Q: The target is cell division protein ZapA from Balneolaceae: MKSVKVTILGKQYPLKVEDSEEETIKRIARYVDDKFRQYKQELNKQPDTTVMSLAALAIAEELFEERKQNRELNQQEEKVMKEVNESLDDFVDEITS

The starting antibody Fv is: VH: QVQLQESGPGLVKPSETLSLTCTVSGFSPILNTVHWVRQAPGKGLEWLGVIIVLGATRYNTPFTSRLTISVDTSKNQFSLKLSSVTAADTAVYYCARELFGYFAHWGQGTLVTVSS VL: EIVLTQSPDFQSVTPKEKVTITCRASQSVSDYLHWYQQKPDQSPKLLIKHASTLASGIPSRFSGSGSGTDFTLTINSLEAEDAATYYCQQGKTLRTTFGQGTKLEIK

In silico complex, binder last:
């Protein structure tokens, strides 16, 4: 276990994580902070809470895009397996009849 | 699936306003970031500007007085207007969807020629 | 403004050769450096995102490296179809910028 400090919008958060997770949590925090700062730069009249909400929506949009692509891949895999199983059933019927 | 498609007149006279639309599908324009990029014949890519959430826009410095980028969410359309055009504005114009700083999806581009 | 400078501007190459294109940023862009391929009369096509991550459907002969200010695109064994113009682009800021481009031609 190790204490890792991450920074988001100038505030530091000490997190207790496994040694193997240190690089991952740093990358996650950097990604979130970069997105918030990018939005804050363009929406500088808005309160931080509004900027964070809009940035979170943008991050969620990308998550849902990745989930959509993953579902399509899984559905394609399921469709191929169904077609393979149907072809096998047809073959078995031919040779056992 | 994500698609972007530019449309507009292919010929515009000098001093007039160039007007283009980018029709999108497969993503919601209200929360997505769209950029306009152009390319003069035989030249490199030139960033023109961007529109993000709440309609905030940022334009490349040479274009700040002539460029307007907007969105109509009810029509799934982004628009570009470039006023007072000259022959130097002849280019292929692209719209592109940004995700996390890179352009994963591009329109096919539309050539606009500025000529008398 | 973050200026991106590519090198070389132009290169004539033989198939099967290793090709290296560099992109230097005027200030750090972390790993927000992306590479595109553009063939004549086509839209740019994303090759590499975030300095080193291969985009979907891109052949493994393409690779990218670097962070901060110095970045490299490598084509390990050039194919004839790789003749194109290549651009780097920084996405660190919303005001994105492109390099001037590197044109590869086949000898």
């Amino acid at each position: 276990m190790k204490s890792v400090k991450v920074t988001i919008l100038g505030k530091q958060y000490p997190l207790k994580v496994e040694d193997s997770e240190e690089e991952t949590i740093k990358r996650i925090a950097r990604y979130v902070d970069d997105k918030f700062r990018q939005y804050k730069q363009e929406l500088n009249k808005q309160p931080d809470t509004t900027v964070m909400s809009l940035a979170a929506l943008a991050i969620a949009e990308e998550l849902f895009e990745e989930r959509k692509q993953n579902r399509e891949l899984n559905q394609q895999e399921e469709k191929v397996m169904k077609e393979v199983n149907e072809s096998l059933d047809d073959f078995v019927d031919e040779i056992t009849s | 699936q994500v698609q972007l498609q530019e449309s507009g007149p292919g010929l515009v006279k000098p001093s007039e306003t160039l007007s283009l639309t980018c029709t999108v599908s497969g993503f919601s324009p209200i929360l997505n970031t769209v950029h306009w990029v152009r390319q003069a014949p035989g030249k490199g890519l030139e960033w023109l500007g961007v529109i993000i959430v709440l309609g905030a826009t940022r334009y490349n410095t040479p274009f700040t007085s002539r460029l307007t980028i907007s969105v109509d969410t009810s029509k799934n359309q982004f628009s570009l207007k470039l006023s007072s055009v000259t022959a130097a504005d002849t280019a292929v114009y692209y719209c592109a969807r940004e995700l996390f700083g890179y352009f994963a999806h591009w329109g096919q581009g539309t050539l606009v020629t500025v000529s008398s | 403004e973050i200026v991106l400078t590519q090198s070389p501007d132009f290169q004539s190459v033989t198939p099967k050769e290793k090709v290296t294109i560099t992109c230097r940023a005027s200030q750090s862009v972390s790993d927000y450096l992306h590479w595109y391929q553009q063939k004549p009369d086509q839209s740019p096509k994303l090759l590499i995102k975030h300095a080193s991550t291969l985009a979907s459907g891109i052949p493994s002969r393409f690779s990218g490296s670097g962070s901060g200010t110095d970045f490299t695109l490598t084509i390990n064994s050039l194919e004839a179809e790789d003749a194109a113009t290549y651009y780097c682009q920084q996405g660190k800021t919303l005001r994105t910028t492109f390099g001037q481009g590197t044109k590869l031609e086949i000898k």

A: Every effect on binding described here, like every structure, comes from computation rather than experiment.

Q: With sequential numbering, H: and L: for the antibody chains and no prefix for ZapA, would H:R58Y with H:F100R bind weaker than the start, or stronger?

A: Weaker, the predictions say, so the start remains the baseline. The mutations lie in CDR-H2 and CDR-H3, but neither design docks reliably, so contacts cannot explain the loss.

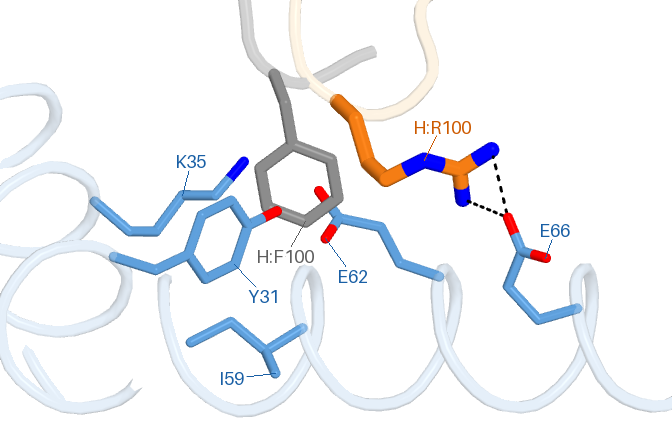
H:F100R is shown with the old side chain gray, the new one orange, and target residues, including Tyr31, Lys35 and Glu62, blue. Here and below, any dashes link polar atoms that lie close in one sampled model; some don't hold up in repeat predictions, and the text doesn't count them.

Q: For L:S30T with L:L94V, which way does binding move?

A: Downward, as modelled. These are conservative changes in CDR-L1 and CDR-L3, and there is still no trustworthy pose to interpret.

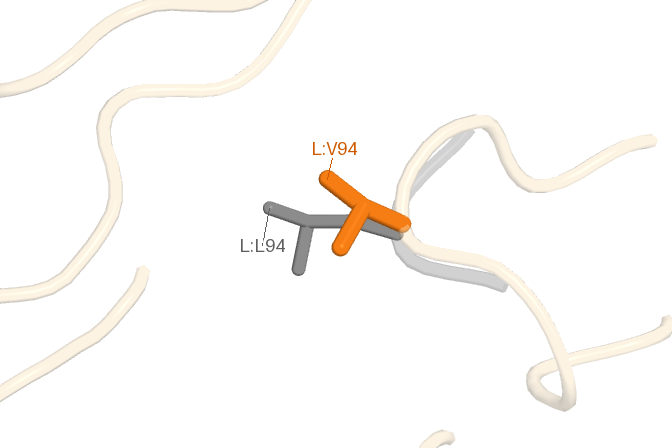
L:L94V is shown with the old binder laid onto the new pose and no target residue close enough to draw.

Q: Would H:N32D with H:I52L make the binder better?

A: Probably not; it is predicted to be worse. CDR-H1 gains a charge and a CDR-H2 side chain branches differently, but the placement stays uncertain, as does the cause.

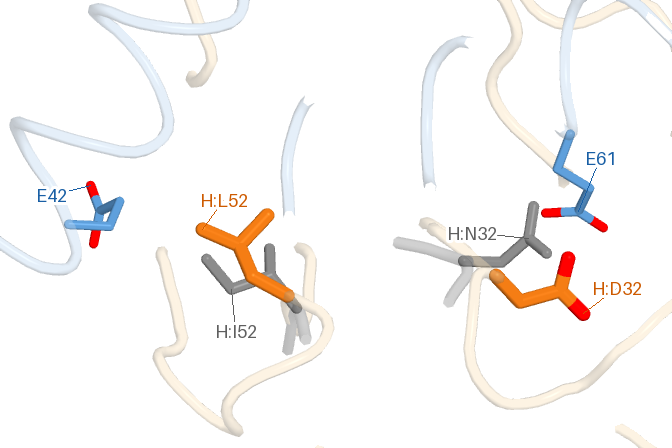
H:I52L and H:N32D are shown with target Glu42 and Glu61.

Q: How does predicted affinity change with H:L31I and L:D31Y?

A: It rises, and this mutant becomes the baseline. A credible pose emerges, with L:Tyr31 in CDR-L1 against target Tyr31 and H:Ile31 in CDR-H1 just grazing Leu57 and Glu61. Trading a carboxylate for a ring may suit that aromatic neighbor, though neither mutation is tested alone.

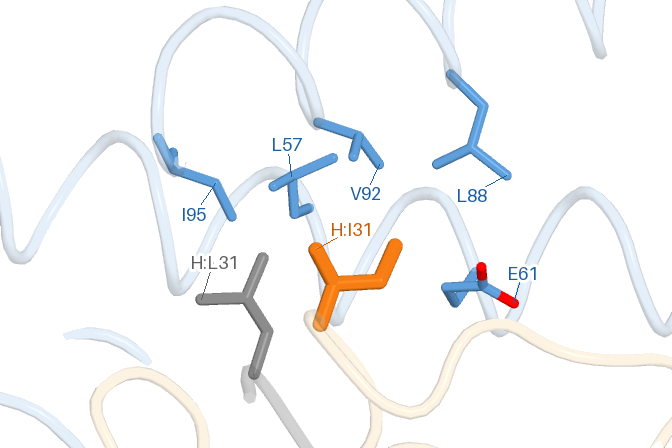
H:L31I is shown with target residues including Leu57 and Glu61.

Q: Does H:I30S with H:E98T gain or lose affinity?

A: It loses a great deal of predicted affinity, and the pose becomes unreliable. H:Glu98 in CDR-H3 forms a salt bridge with Lys35 that threonine cannot replace. That is the likelier cause, since H:Ile30 in CDR-H1 has no consistent contact, although it could support its loop.

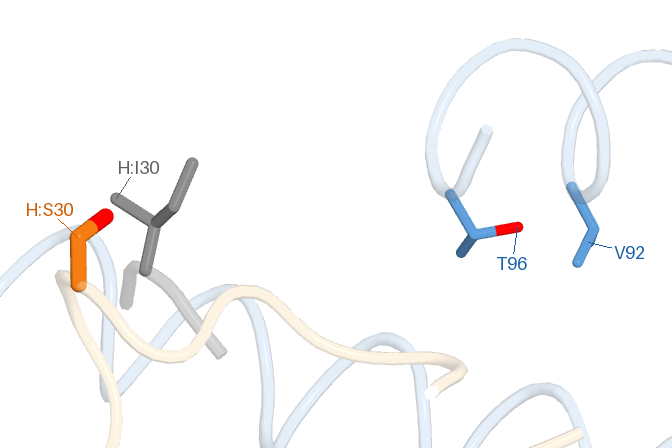
H:I30S is shown with target Val92 and Thr96.

Q: Would H:F100L with L:K92Y bind weaker than the baseline, or stronger?

A: Weaker, by prediction, with no dependable pose. In the baseline, H:Phe100 in CDR-H3 rests against Tyr31 and Lys35, while L:Lys92 in CDR-L3 makes a backbone hydrogen bond to Gln38. Either mutation could disturb that fit.

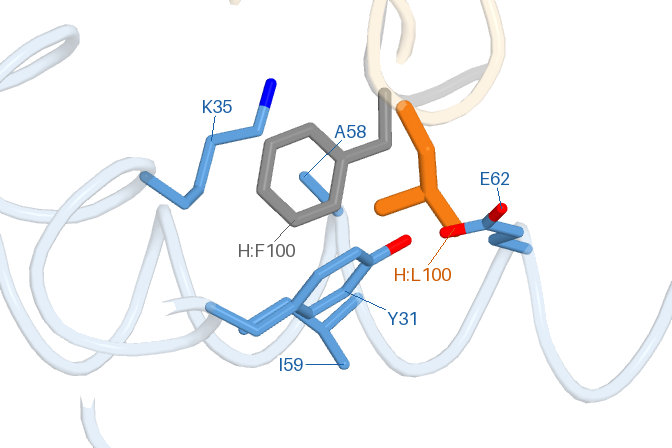
H:F100L is laid onto the earlier pose, near target Tyr31, Lys35 and Ile59.

Q: For L:S56Y, in which direction does binding change?

A: Neither; computed binding is about the same, so the baseline stands. Serine and tyrosine at this CDR-L2 position both touch Gln69, and the ring apparently adds little.

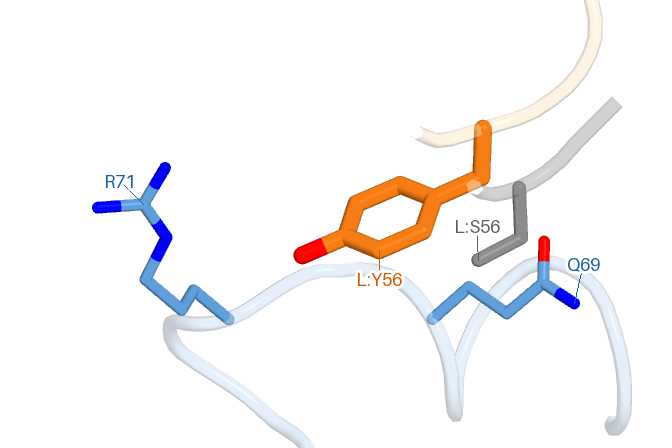
L:S56Y is shown with target Gln69 and Arg71.

Q: Would H:F100D with L:H50Y improve the binder?

A: Probably not; it is predicted to be far worse and no longer docks convincingly. Both H:Phe100 and CDR-L2's L:His50 lie against target Tyr31 in the baseline. Burying aspartate there could be costly despite nearby Lys35, and the larger tyrosine could crowd the site.

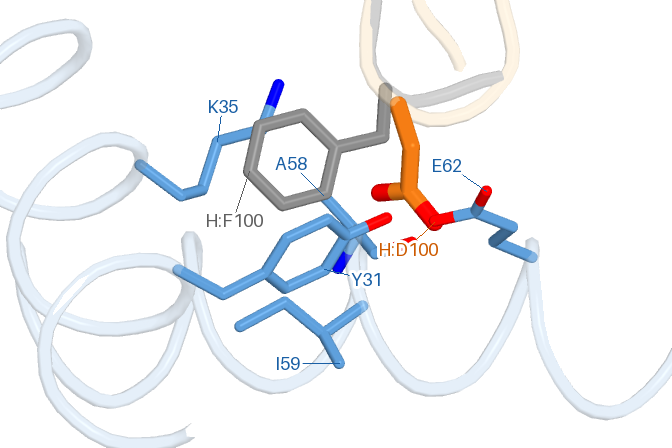
H:F100D is laid onto the earlier pose, near target Tyr31, Lys35 and Glu62.

Q: Describe the change in predicted affinity from H:F100I with H:H105Y.

A: It falls sharply, leaving no reliable pose. In the baseline's CDR-H3, H:His105 touches and hydrogen-bonds to Glu65, a fit tyrosine may be too long to reproduce. The ring against Tyr31 and Lys35 also goes, so the blame cannot be assigned.

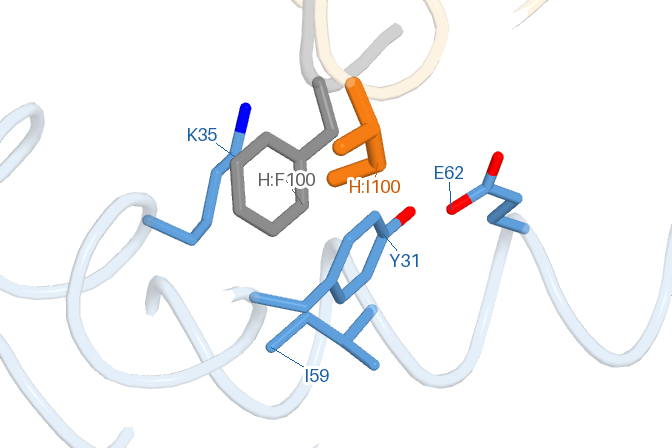
H:F100I is shown with target Tyr31, Lys35, Ile59 and Glu62.

Q: Tell me whether H:T33D with H:V53P gains or loses affinity.

A: It gains predicted affinity and becomes the baseline. Where H:Thr33 in CDR-H1 only brushes Tyr39, aspartate sits against it, hydrogen-bonds to it and forms a salt bridge with Lys35. In CDR-H2, H:Pro53 keeps valine's contacts with Tyr39 and Leu54; elsewhere, L:Leu94 loses touch with Glu42. The new polar bonds plausibly explain the gain, but proline may also help by stiffening its loop.

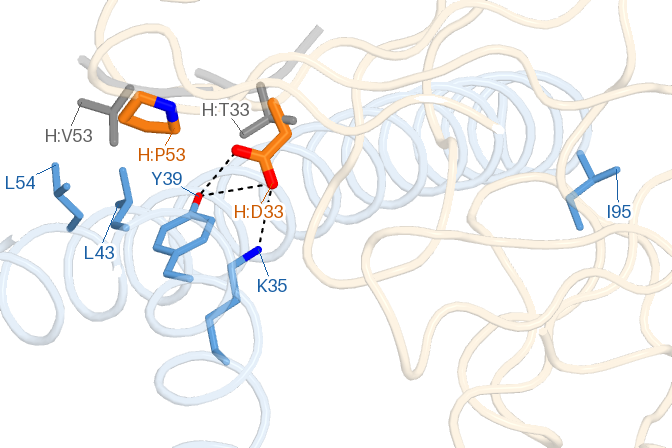
H:V53P and H:T33D are shown with target residues including Lys35, Tyr39 and Leu54.

Q: Would H:F100I alone bind weaker than this baseline, or stronger?

A: Stronger, as modelled, and it is carried forward. Isoleucine keeps Tyr31 and Lys35, gives up Asp34, and reaches Ala58, Ile59 and Glu62. H:Asn32 gains a hydrogen bond to Glu61 and H:Leu99 settles against Glu61 and Glu62, though L:Tyr32 leaves target Tyr31. The compact, branched side chain seems to seat better between the helices. Its earlier failure therefore points to H:H105Y, or to the absence of H:Asp33 and H:Pro53.

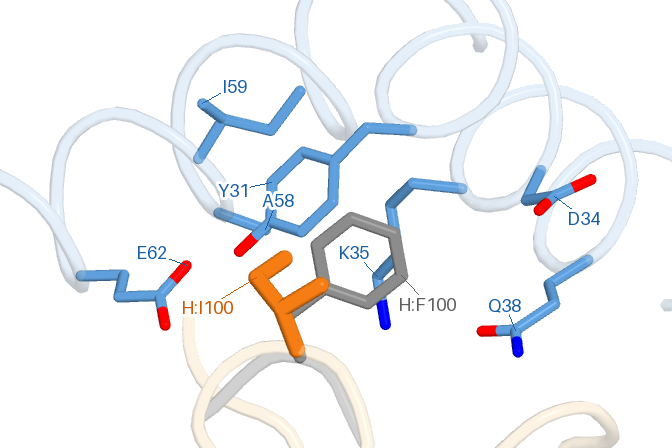
H:F100I is shown with target residues including Tyr31, Lys35, Ala58, Ile59 and Glu62.

Q: For H:P53W with L:T93L, indicate the direction of any change.

A: Steeply downward in predicted binding, with no convincing pose. Tryptophan may be too bulky for proline's place against Tyr39 and Leu54. L:Thr93 in CDR-L3 only skims Gln38, but its replacement may contribute.

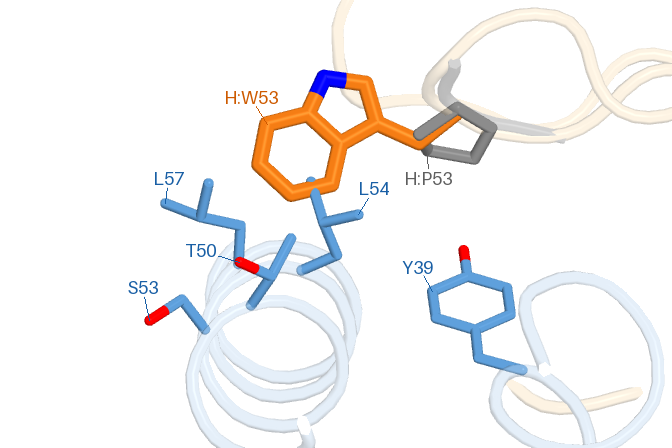
H:P53W is laid onto the earlier pose, near target Tyr39, Leu54 and Leu57.

Q: Would H:L54D with L:K92L make the binder better?

A: Probably not; the prediction is far worse, and the docking becomes uncertain. H:Leu54 in CDR-H2 meets target Leu43, Gln46 and Leu54, a largely nonpolar patch that should disfavor aspartate. L:Lys92 now has a salt bridge to Asp34, which leucine cannot make. Either loss could matter.

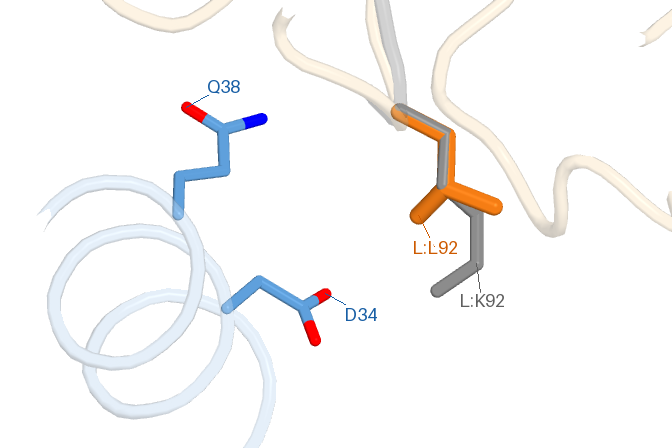
L:K92L is laid onto the earlier pose, near target Asp34 and Gln38.

Q: What happens to predicted affinity with H:I52V and L:H50F?

A: It drops greatly, and no clear pose remains. Valine shortens a side chain lying against Tyr39, Glu42 and Leu43, while phenylalanine removes histidine's polar nitrogens beside Tyr31. At least one site appears intolerant of even modest change.

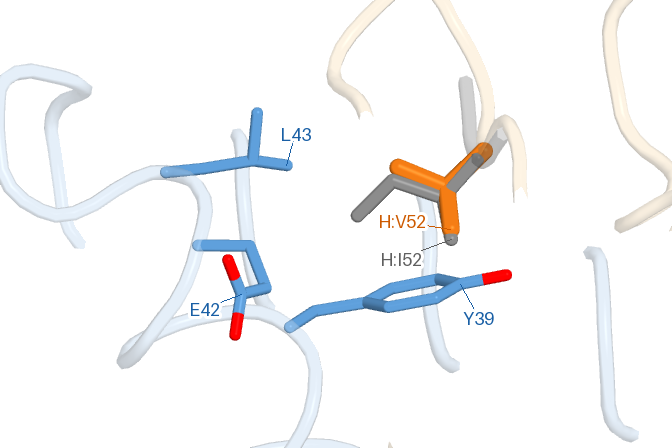
H:I52V is laid onto the earlier pose, near target Tyr39, Glu42 and Leu43.

Q: Does H:I100F with H:F103L gain or lose affinity?

A: It loses predicted affinity. Phenylalanine regains Asp34 but misses Ala58 and Glu62. H:Leu99 slips off Glu61, H:Tyr102 loses its packing against Glu62, and the bridge from L:Lys92 to Asp34 breaks. This fits a preference for isoleucine, although H:F103L, also in CDR-H3, could act indirectly despite having no consistent target contact before or after.

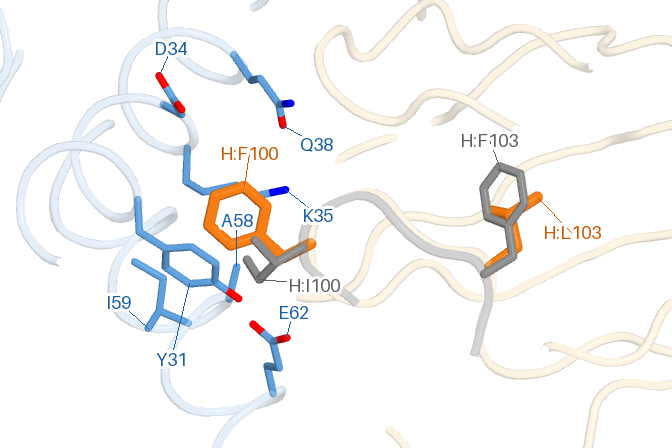
H:I100F and H:F103L are shown with target residues including Asp34, Ala58 and Glu62.

Q: Would L:S56Y, on the current baseline, bind weaker or stronger?

A: Probably neither; the predictions are roughly equal, so serine stays. Either residue again touches Gln69, and the mutant loses the hydrogen bond from H:His105 to Glu65 without evident net cost.

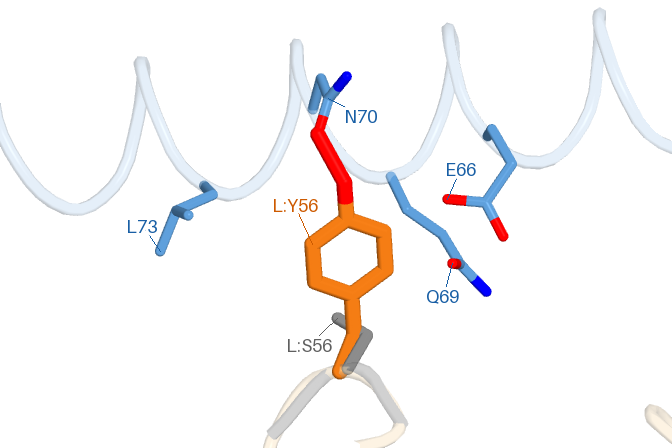
L:S56Y is shown with target Glu66, Gln69, Asn70 and Leu73.

Q: Which design comes out best?

A: The one carrying H:L31I, H:T33D, H:V53P, H:F100I and L:D31Y. It is predicted to bind far better than the start, with moderate confidence in the interface: VH: QVQLQESGPGLVKPSETLSLTCTVSGFSPIINDVHWVRQAPGKGLEWLGVIIPLGATRYNTPFTSRLTISVDTSKNQFSLKLSSVTAADTAVYYCARELIGYFAHWGQGTLVTVSS VL: EIVLTQSPDFQSVTPKEKVTITCRASQSVSYYLHWYQQKPDQSPKLLIKHASTLASGIPSRFSGSGSGTDFTLTINSLEAEDAATYYCQQGKTLRTTFGQGTKLEIK

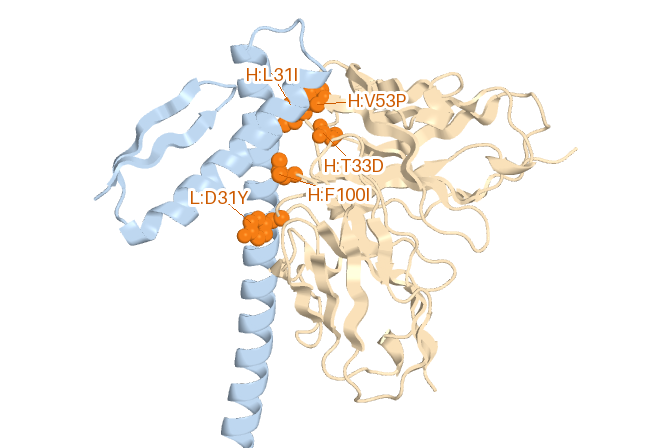
The final complex is shown with the target pale blue, the binder pale orange and the mutated side chains as orange spheres.

Q: What does this target want from a binder?

A: The predictions favor snug nonpolar contacts surrounded by matched charges. They prefer branched H:Ile100 among Tyr31, Lys35, Ala58 and Ile59, with aliphatic H:Ile52, H:Pro53 and H:Leu54 covering target Tyr39, Leu43 and Leu54. L:His50 meets target Tyr31, while L:Tyr31 ends up against Arg27.

Lys35 takes the acids H:Asp33 and H:Glu98. The target's own acids take basic partners: H:Arg58 for Glu42, H:Arg97 for Glu61 and Glu65, L:Lys49 for Glu66, and L:Lys92 for Asp34.

A larger residue at L:Ser56 offers no predicted benefit. The predictions discourage charge at H:Ile100 or H:Leu54, bulk at H:Pro53, removing salt bridges, and even similar replacements for H:Ile52, H:His105 or L:His50. Those warnings all come from paired mutations, so each remains an inference.